# Exploring a nanobody interface with a Mov34/MPN/PAD-1 protein

The target, a Mov34/MPN/PAD-1 family protein from Bacillota: MSGVYKLDAHLYRQMLKQCEKEAPAEACGLLGGADDLSGTRIFPLENLDACAESYKMDPKAVLSVMKTLDENDMELNAIYHSHPATPSRPSKVDIAQAYMQVVYLILSLAGDEPVLKGFYIDEGEVTEVPVEIVEKAGEADVK

The starting nanobody: QVQLQESGGGLVQAGGSLRLSCAASGNTRRIFVMGWYRQAPGKEREFVAAIIVTGSAGYADSVKGRFTISRDNAKNTVYLQMNSLKPEDTAVYYCASNSSTYWGQGTQVTVSS

Co-folded model of the target and the binder:
């Protein structure tokens, strides 16, 4: 039923690099994979708002991502953005704009070290989804 | 899966207006982007307009300023307001979700000179 969103470590590093580079503006992007809880393909996107408190994606870029996912037999399974100066909790705006049945990932740069958290957001109800950063497949156990 | 139902097509004189609707049902919480495409006889299907679930919209150059895409999330419905119609806009208009995996049956728009 509920589970853990597993994000490949090299994708997490790409996400972090993007989010740090774009600060103090929010960064955003899309993640996909073979099932609802495996982040194995990342698509960083330009934040058209270019500000610290909201993000906006280009529909043409989104269509291109969705086509690429479909061509690879993958599904969109997470939408991510950064909070350059606030914790990894969804803001009022984040909740109001959360229409998708996917994991919403929020990477906070507010503290001494980055904090990535995941959420399902359903009609204003926020439920945390545990996130695990996974090193390359086929290596040691993930713990 | 997702099912799409287009409506609003018809015959209209050049310079006129039409409003197309696309209602989505089924697993609509997985629809991130919805769009309109069109196909004239003997031509390939071409992009017209798209809107992200959060409201950001984009258009093909040939329709910018004349067409407006909008959405009503409560009804899972996307609209295409078509103004200043030209004979070149004559086509079957298709609604699609995400990667064009889910198409409607299309609705005919015919613009007479």
């Amino acid at each position: 039923m509920s589970g853990v969103y597993k994000l490949d470590a090299h994708l997490y590093r790409q996400m972090l690099k993007q989010c740090e580079k774009e600060a103090p503006a929010e960064a955003c992007g899309l993640l996909g994979g073979a099932d609802d809880l495996s982040g194995t393909r990342i698509f960083p996107l330009e934040n058209l708002d270019a500000c610290a408190e909201s993000y906006k994606m280009d529909p043409k870029a989104v269509l291109s991502v969705m086509k690429t996912l479909d061509e690879n037999d993958m599904e969109l399974n997470a939408i991510y953005h950064s909070h350059p100066a606030t914790p990894s909790r969804p803001s009022k705006v984040d909740i109001a704009q959360a229409y998708m049945q996917v994991v919403y990932l929020i990477l906070s740069l507010a503290g001494d070290e980055p904090v990535l958290k995941g959420f399902y957001i359903d009609e204003g109800e926020v439920t945390e989804v545990p996130v695990e950063i996974v090193e390359k497949a086929g290596e040691a156990d993930v713990k | 899966q997702v099912q799409l139902q287009e409506s609003g097509g018809g015959l209209v004189q050049a310079g006129g207006s039409l409003r197309l609707s696309c209602a989505a049902s089924g697993n609509t919480r997985r629809i991130f982007v919805m769009g309109w495409y069109r196909q004239a006889p003997g031509k390939e299907r071409e992009f017209v307009a798209a809107i992200i679930v959060t409201g950001s919209a984009g258009y093909a150059d040939s329709v910018k300023g004349r067409f407006t895409i909008s959405r009503d999330n409560a009804k899972n419905t996307v609209y295409l307001q078509m103004n200043s119609l030209k004979p070149e806009d004559t086509a079957v208009y298709y609604c699609a979700s995400n990667s064009s995996t889910y198409w409607g049956q299309g609705t005919q728009v015919t613009v007479s000179s």

The site centred on a hydrophobic patch formed by target L30, M57, V62, L76, I79 and M100, where binder F32 sat. Beside it, a target helix running through P59, L63, M66 and D70 met the nanobody's binding loops (CDRs) and framework. Target Y99 and Q101 lay in a loop facing CDR1 and CDR2.

All structures and changes in binding described here were computed, not measured. Residues are numbered sequentially along each chain, without an antibody numbering scheme.

## CDR2 and CDR3 along the target helix

Under the first mutation, S99D in CDR3, predicted binding was severely impaired. The serine had rested against target M66 and D70, whereas the aspartate found no steady partner, and binder N73 lost its hydrogen bond to target Y99. A larger, negative side chain may have been hard to accommodate near the acidic D70.

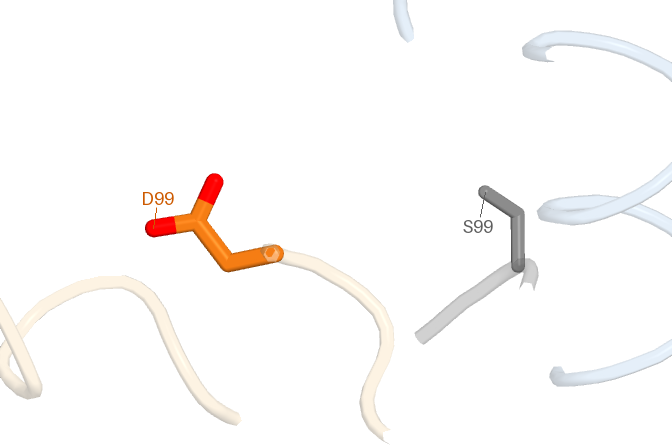
S99D, with the old binder laid onto the new pose: the old side chain is gray, the new one orange, and no target residue (blue elsewhere) is close enough to draw. Dashes in these pictures mark polar contacts in a single prediction; the discussion ignores those that don't recur across predictions.

The S56T/S99G mutant seemed, in the model, to bind more strongly than the starting design. In CDR2, T56 stayed against target K56 and traded a hydrogen bond to the M57 backbone for contact with P59, whose ring could suit threonine's methyl group. Binder G99 only grazed the helix. Either mutation could have been responsible, and both were carried forward as the running best.

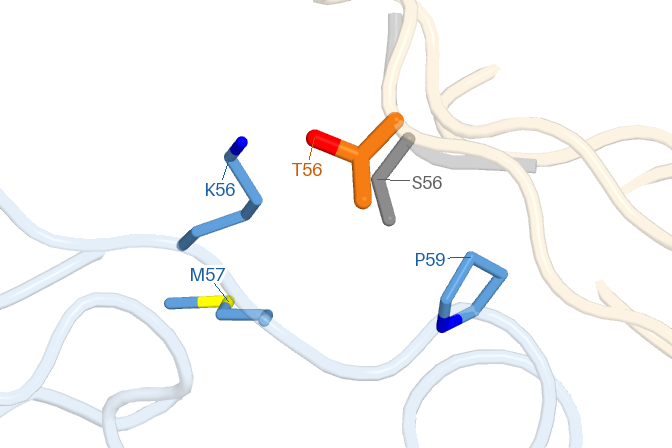
S56T beside target K56, M57 and P59.

The predicted effect of T56I with G99Y on affinity was strongly detrimental. Isoleucine kept threonine's contacts with target K56 and P59, while the new tyrosine made no lasting contact and binder V53 parted from target M100. Taken with S99D, this suggested little room for larger residues at binder position 99, although the tyrosine was not tested alone.

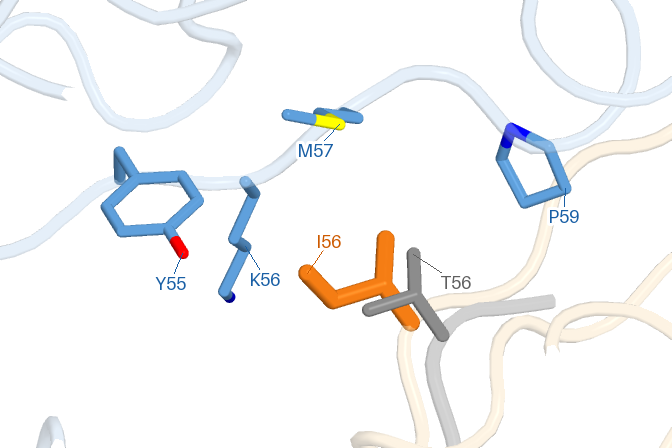
T56I with target Y55, K56, M57 and P59.

For R30H, T56Y and A57I together, the model indicated greatly impaired binding. In CDR1, the shorter, mostly neutral histidine gave up arginine's salt bridge to target D36. Binder Y56 retained target K56 but lost P59, which I57 brushed as lightly as alanine had. The missing salt bridge was one plausible cost among several.

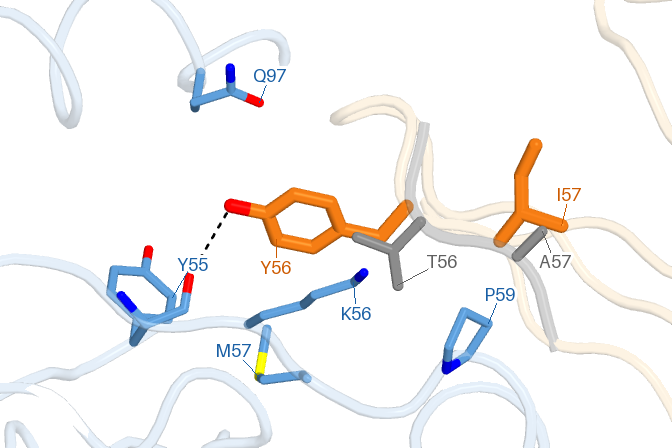
T56Y and A57I near target K56, M57, P59 and Q97.

As for A50G with G58M, this CDR2 mutant was predicted to bind more loosely. Removing alanine's methyl group removed its contacts with target P59 and L63. Methionine reached target P59 and K60, but framework residue F47 lost K60, so the longer side chain may partly have replaced an existing contact.

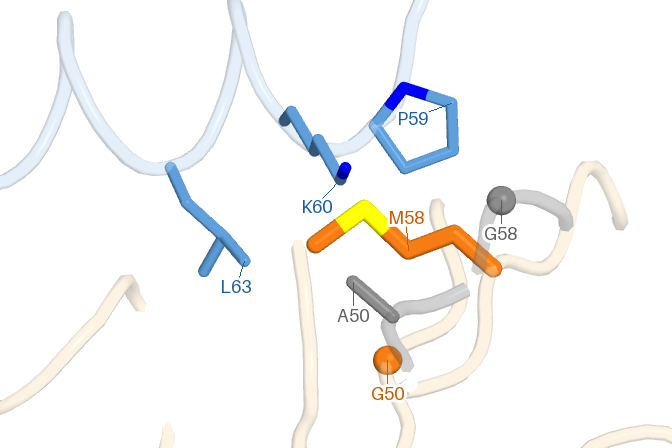
G58M and A50G alongside target P59, K60 and L63.

With V53L, T56G and G99Y introduced, computed affinity fell sharply. Leucine kept valine's contact with target Y99 but lost M100, and G56 only skimmed target K56 and P59. The binder's new tyrosine again had no stable partner. Thinner CDR2 packing and added CDR3 bulk could both have contributed.

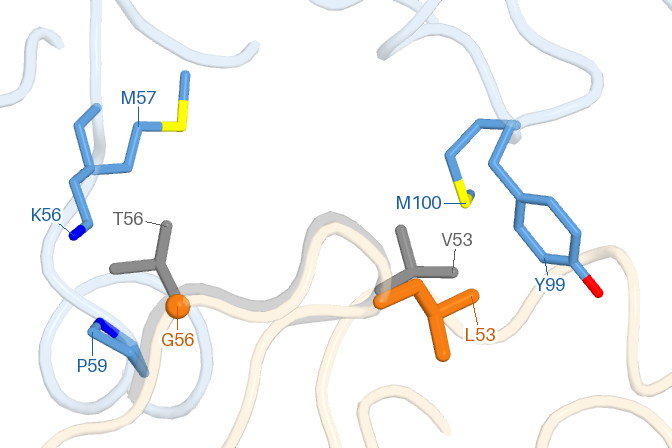
T56G and V53L with target K56, M57, P59, Y99 and M100.

## The hydrophobic patch and its rim

Modelled binding under F32W and T56I was impaired. Tryptophan covered much the same patch as phenylalanine, exchanging target M66 for M57, and I56 kept threonine's partners. Elsewhere, binder R30 lost its salt bridge to target D36, and binder I52 lost target M57. The larger ring may have displaced its neighbours, though the two mutations could not be separated.

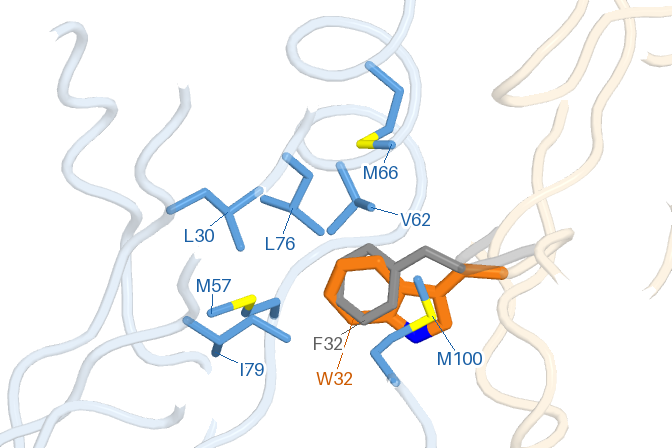
F32W among target L30, M57, V62, M66, L76, I79 and M100.

The V53F/G99D mutant appeared, by prediction, to bind less strongly than the running best. F53 left target Y99 and reached M57 and I79, while binder F32 lost target L30, V62 and I79, as though the rings were competing for one patch. The new aspartate touched target K67 but also lay close to the like charge of D70.

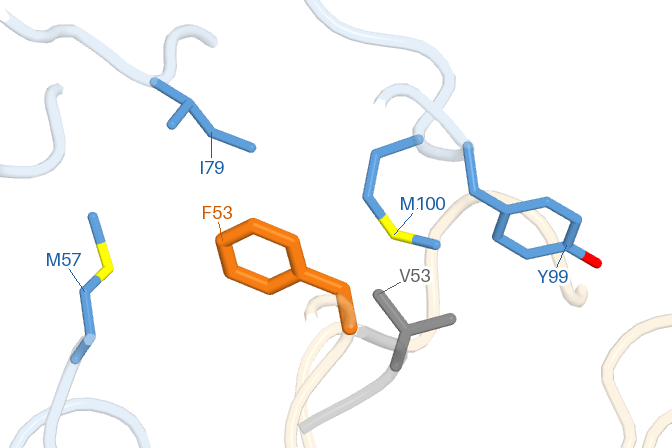
V53F with target M57, I79, Y99 and M100.

The expected effect of I52V, T54W and G58F on affinity was detrimental. The shorter V52 no longer reached target M57, and W54 took up that contact in place of threonine's with Q97 and Y99. F58 lay along target P59, K60 and L63 while binder F47 lost K60, as it had with G58M. The added aromatic surface apparently did not repay what was disturbed.

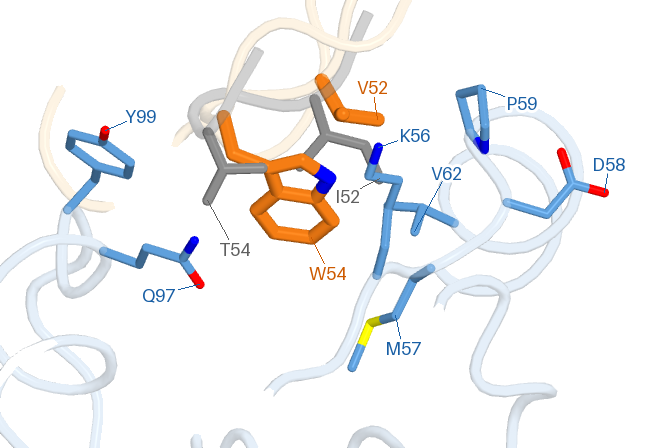
I52V and T54W near target M57, P59, V62, Q97 and Y99.

## Around target L63 and M66

For N98D alone, the model reported improved binding, and this CDR3 mutant became the running best. Aspartate leaned on target M66 just as asparagine had, so its own contacts did not explain the gain. Nearby, binder V33 reached target M66, binder A96 reached L63, and the G99 backbone formed a hydrogen bond to D70, although binder F47 lost L63. The loop may have settled more closely against the helix.

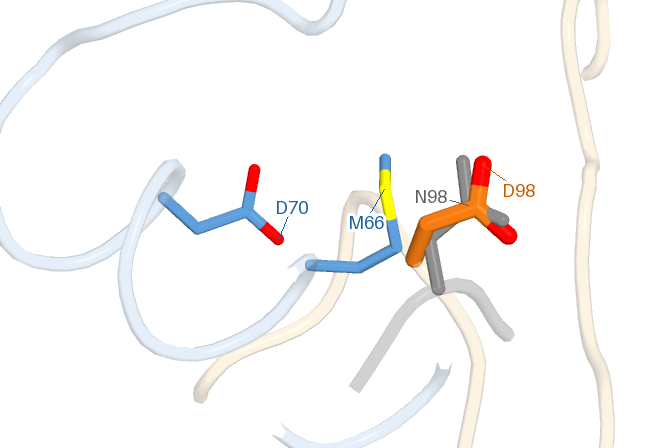
N98D beside target M66 and D70.

In the case of A50M, T54H and S100R, the binder was predicted to hold the target far more loosely. M50 added target L63 to alanine's P59 contact, while H54 kept target Q97 but lost Y99. Binder R100 brought a positive charge close to target K67, and framework residues Y37 and F47 lost helix contacts. Repulsion and crowding were both possible causes.

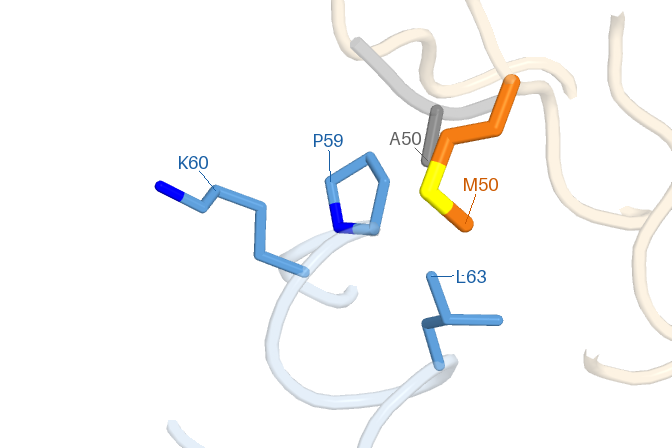
A50M facing target P59, K60 and L63.

## Nonpolar contacts and their polar surroundings

With F32S and I52R introduced, predicted affinity dropped steeply. The model could not place this mutant reliably, so its contacts were unknown. F32 had covered the hydrophobic patch, and I52 had lain against target M57, P59 and V62. A small polar residue and a long charged one were probably poor substitutes on such a greasy surface.

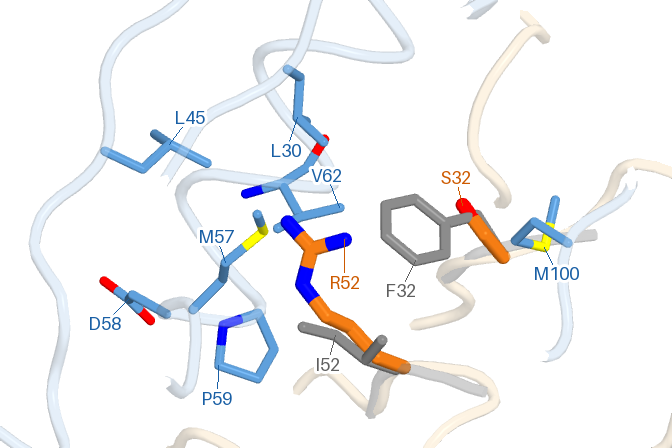
F32S and I52R laid onto the earlier design's pose, near target L30, M57, P59, V62 and M100.

Under F32L alone, computed binding was impaired. Leucine still met target L30, V62, L76 and M100 but fell short of M66 and I79, and the helix contacts gained with N98D disappeared. Hydrophobicity alone seemed insufficient here: alongside the tryptophan and serine mutants, this pointed to a preference for phenylalanine's size and shape.

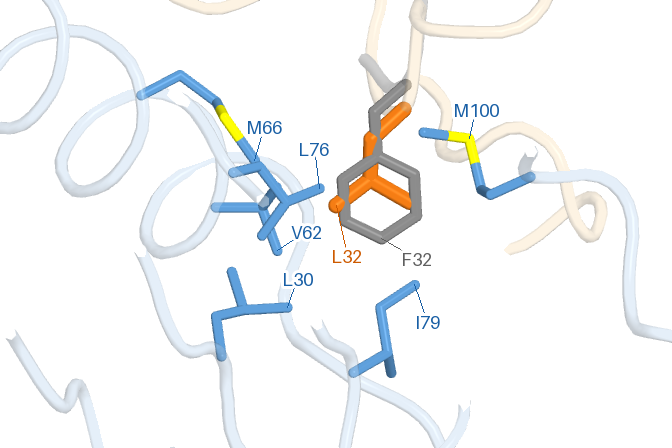
F32L among target L30, V62, M66, L76, I79 and M100.

The S100E mutant seemed to bind less strongly than the running best in the prediction. Serine had hardly engaged target D70, whereas glutamate formed a salt bridge with K67. However, binder V33 lost target M66, and contact with target L63 passed from binder Y37 and A96 to F47 and A50. The charge pair may have come at the price of a poorer fit along the helix.

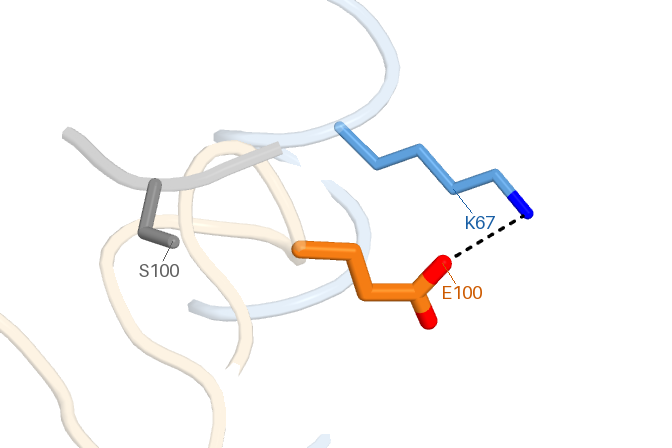
S100E and target K67, with the old binder laid onto the new pose.

The modelled effect of R30F with T54L on affinity was highly detrimental. F30 kept arginine's contact with target M100 and added Q101, while L54 retained target Q97 and Y99, so the local contacts offered little explanation. Elsewhere, binder V33 lost target M66 and binder V53 lost M100, suggesting that the disturbance spread beyond the mutated residues.

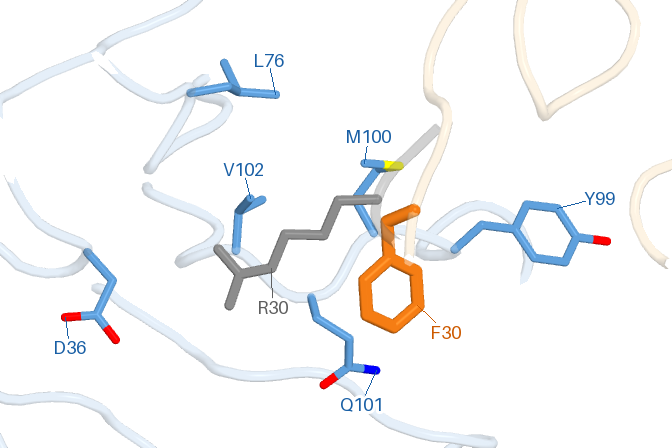
R30F near target D36, L76, M100 and Q101.

For V33I, D98N and T101R, the model indicated improved binding, making this mutant the running best. Binder R101 turned threonine's simple contact with target D70 into a salt bridge, and I33 reached target P59 in place of M66 while keeping V62 and L63. The restored N98 still touched M66. Binder R29 also gained hydrogen bonds to the target backbone at Y99 and Q101 and a salt bridge to D122. Charge pairing and a longer nonpolar side chain were both plausible benefits, but neither was isolated.

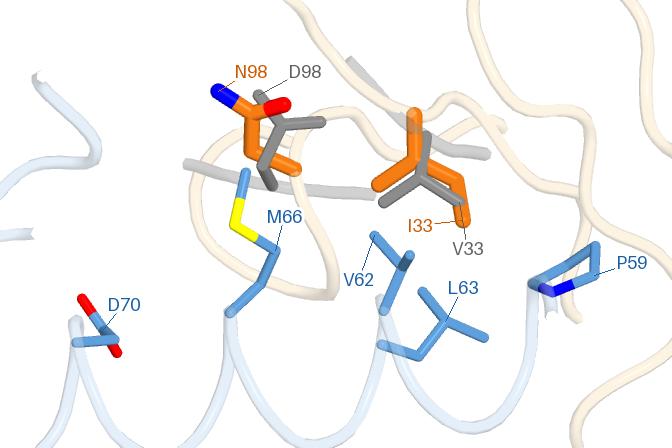
V33I and D98N with target P59, V62, L63, M66 and D70.

As for T54D, the mutant was predicted to bind about as well as the running best, and the mutation was not kept. Threonine had rested on target Q97 and Y99, whereas aspartate only brushed Y55, K56 and Y99, and binder T56 lost target K56. Those rim contacts apparently contributed little, or their loss was offset in some unseen way.

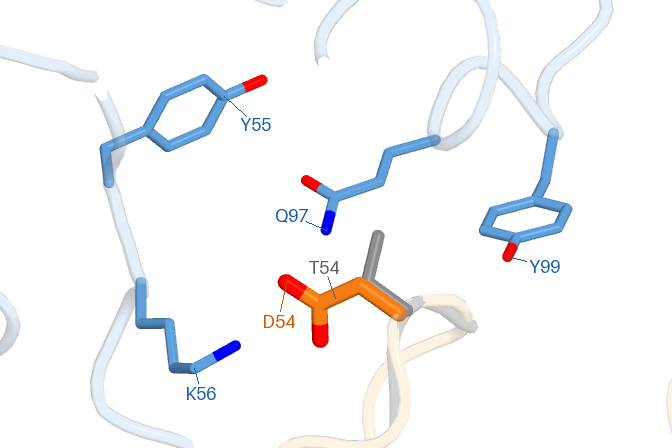
T54D near target Y55, K56, Q97 and Y99.

## The whole interface

The best design overall carried V33I, S56T, S99G and T101R, with position 98 back at its original asparagine. It was predicted to bind far better than the start, and its interface was modelled with confidence.

Its sequence: QVQLQESGGGLVQAGGSLRLSCAASGNTRRIFIMGWYRQAPGKEREFVAAIIVTGTAGYADSVKGRFTISRDNAKNTVYLQMNSLKPEDTAVYYCASNGSRYWGQGTQVTVSS

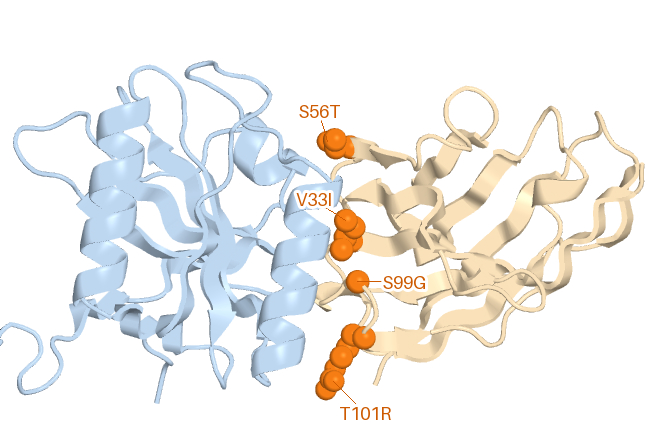
The final complex, with the target pale blue, the binder pale orange and the side chains that differ from the start as orange spheres.

The predictions favored a binder with phenylalanine at 32 on the hydrophobic patch, supported by medium-sized nonpolar residues: I33 and I52 against target P59 and V62, and V53 against target Y99 and M100. Binder F47, A50 and T56 extended that surface along the helix. Around it, the favored design paired binder R29, R30 and R101 with target D122, D36 and D70, respectively. Binder position 98 accommodated asparagine or aspartate, with aspartate ahead in the one direct comparison, and position 54 tolerated threonine or aspartate.

The predictions argued for keeping binder positions 99 and 100 small and uncharged, and against replacing F32. Bulkier residues in CDR2 and replacements of R30 also fared poorly, though always in combination with other mutations. A new salt bridge was not enough by itself, as S100E showed: the predictions favored charge pairs that worked together with the nonpolar fit on the patch and helix.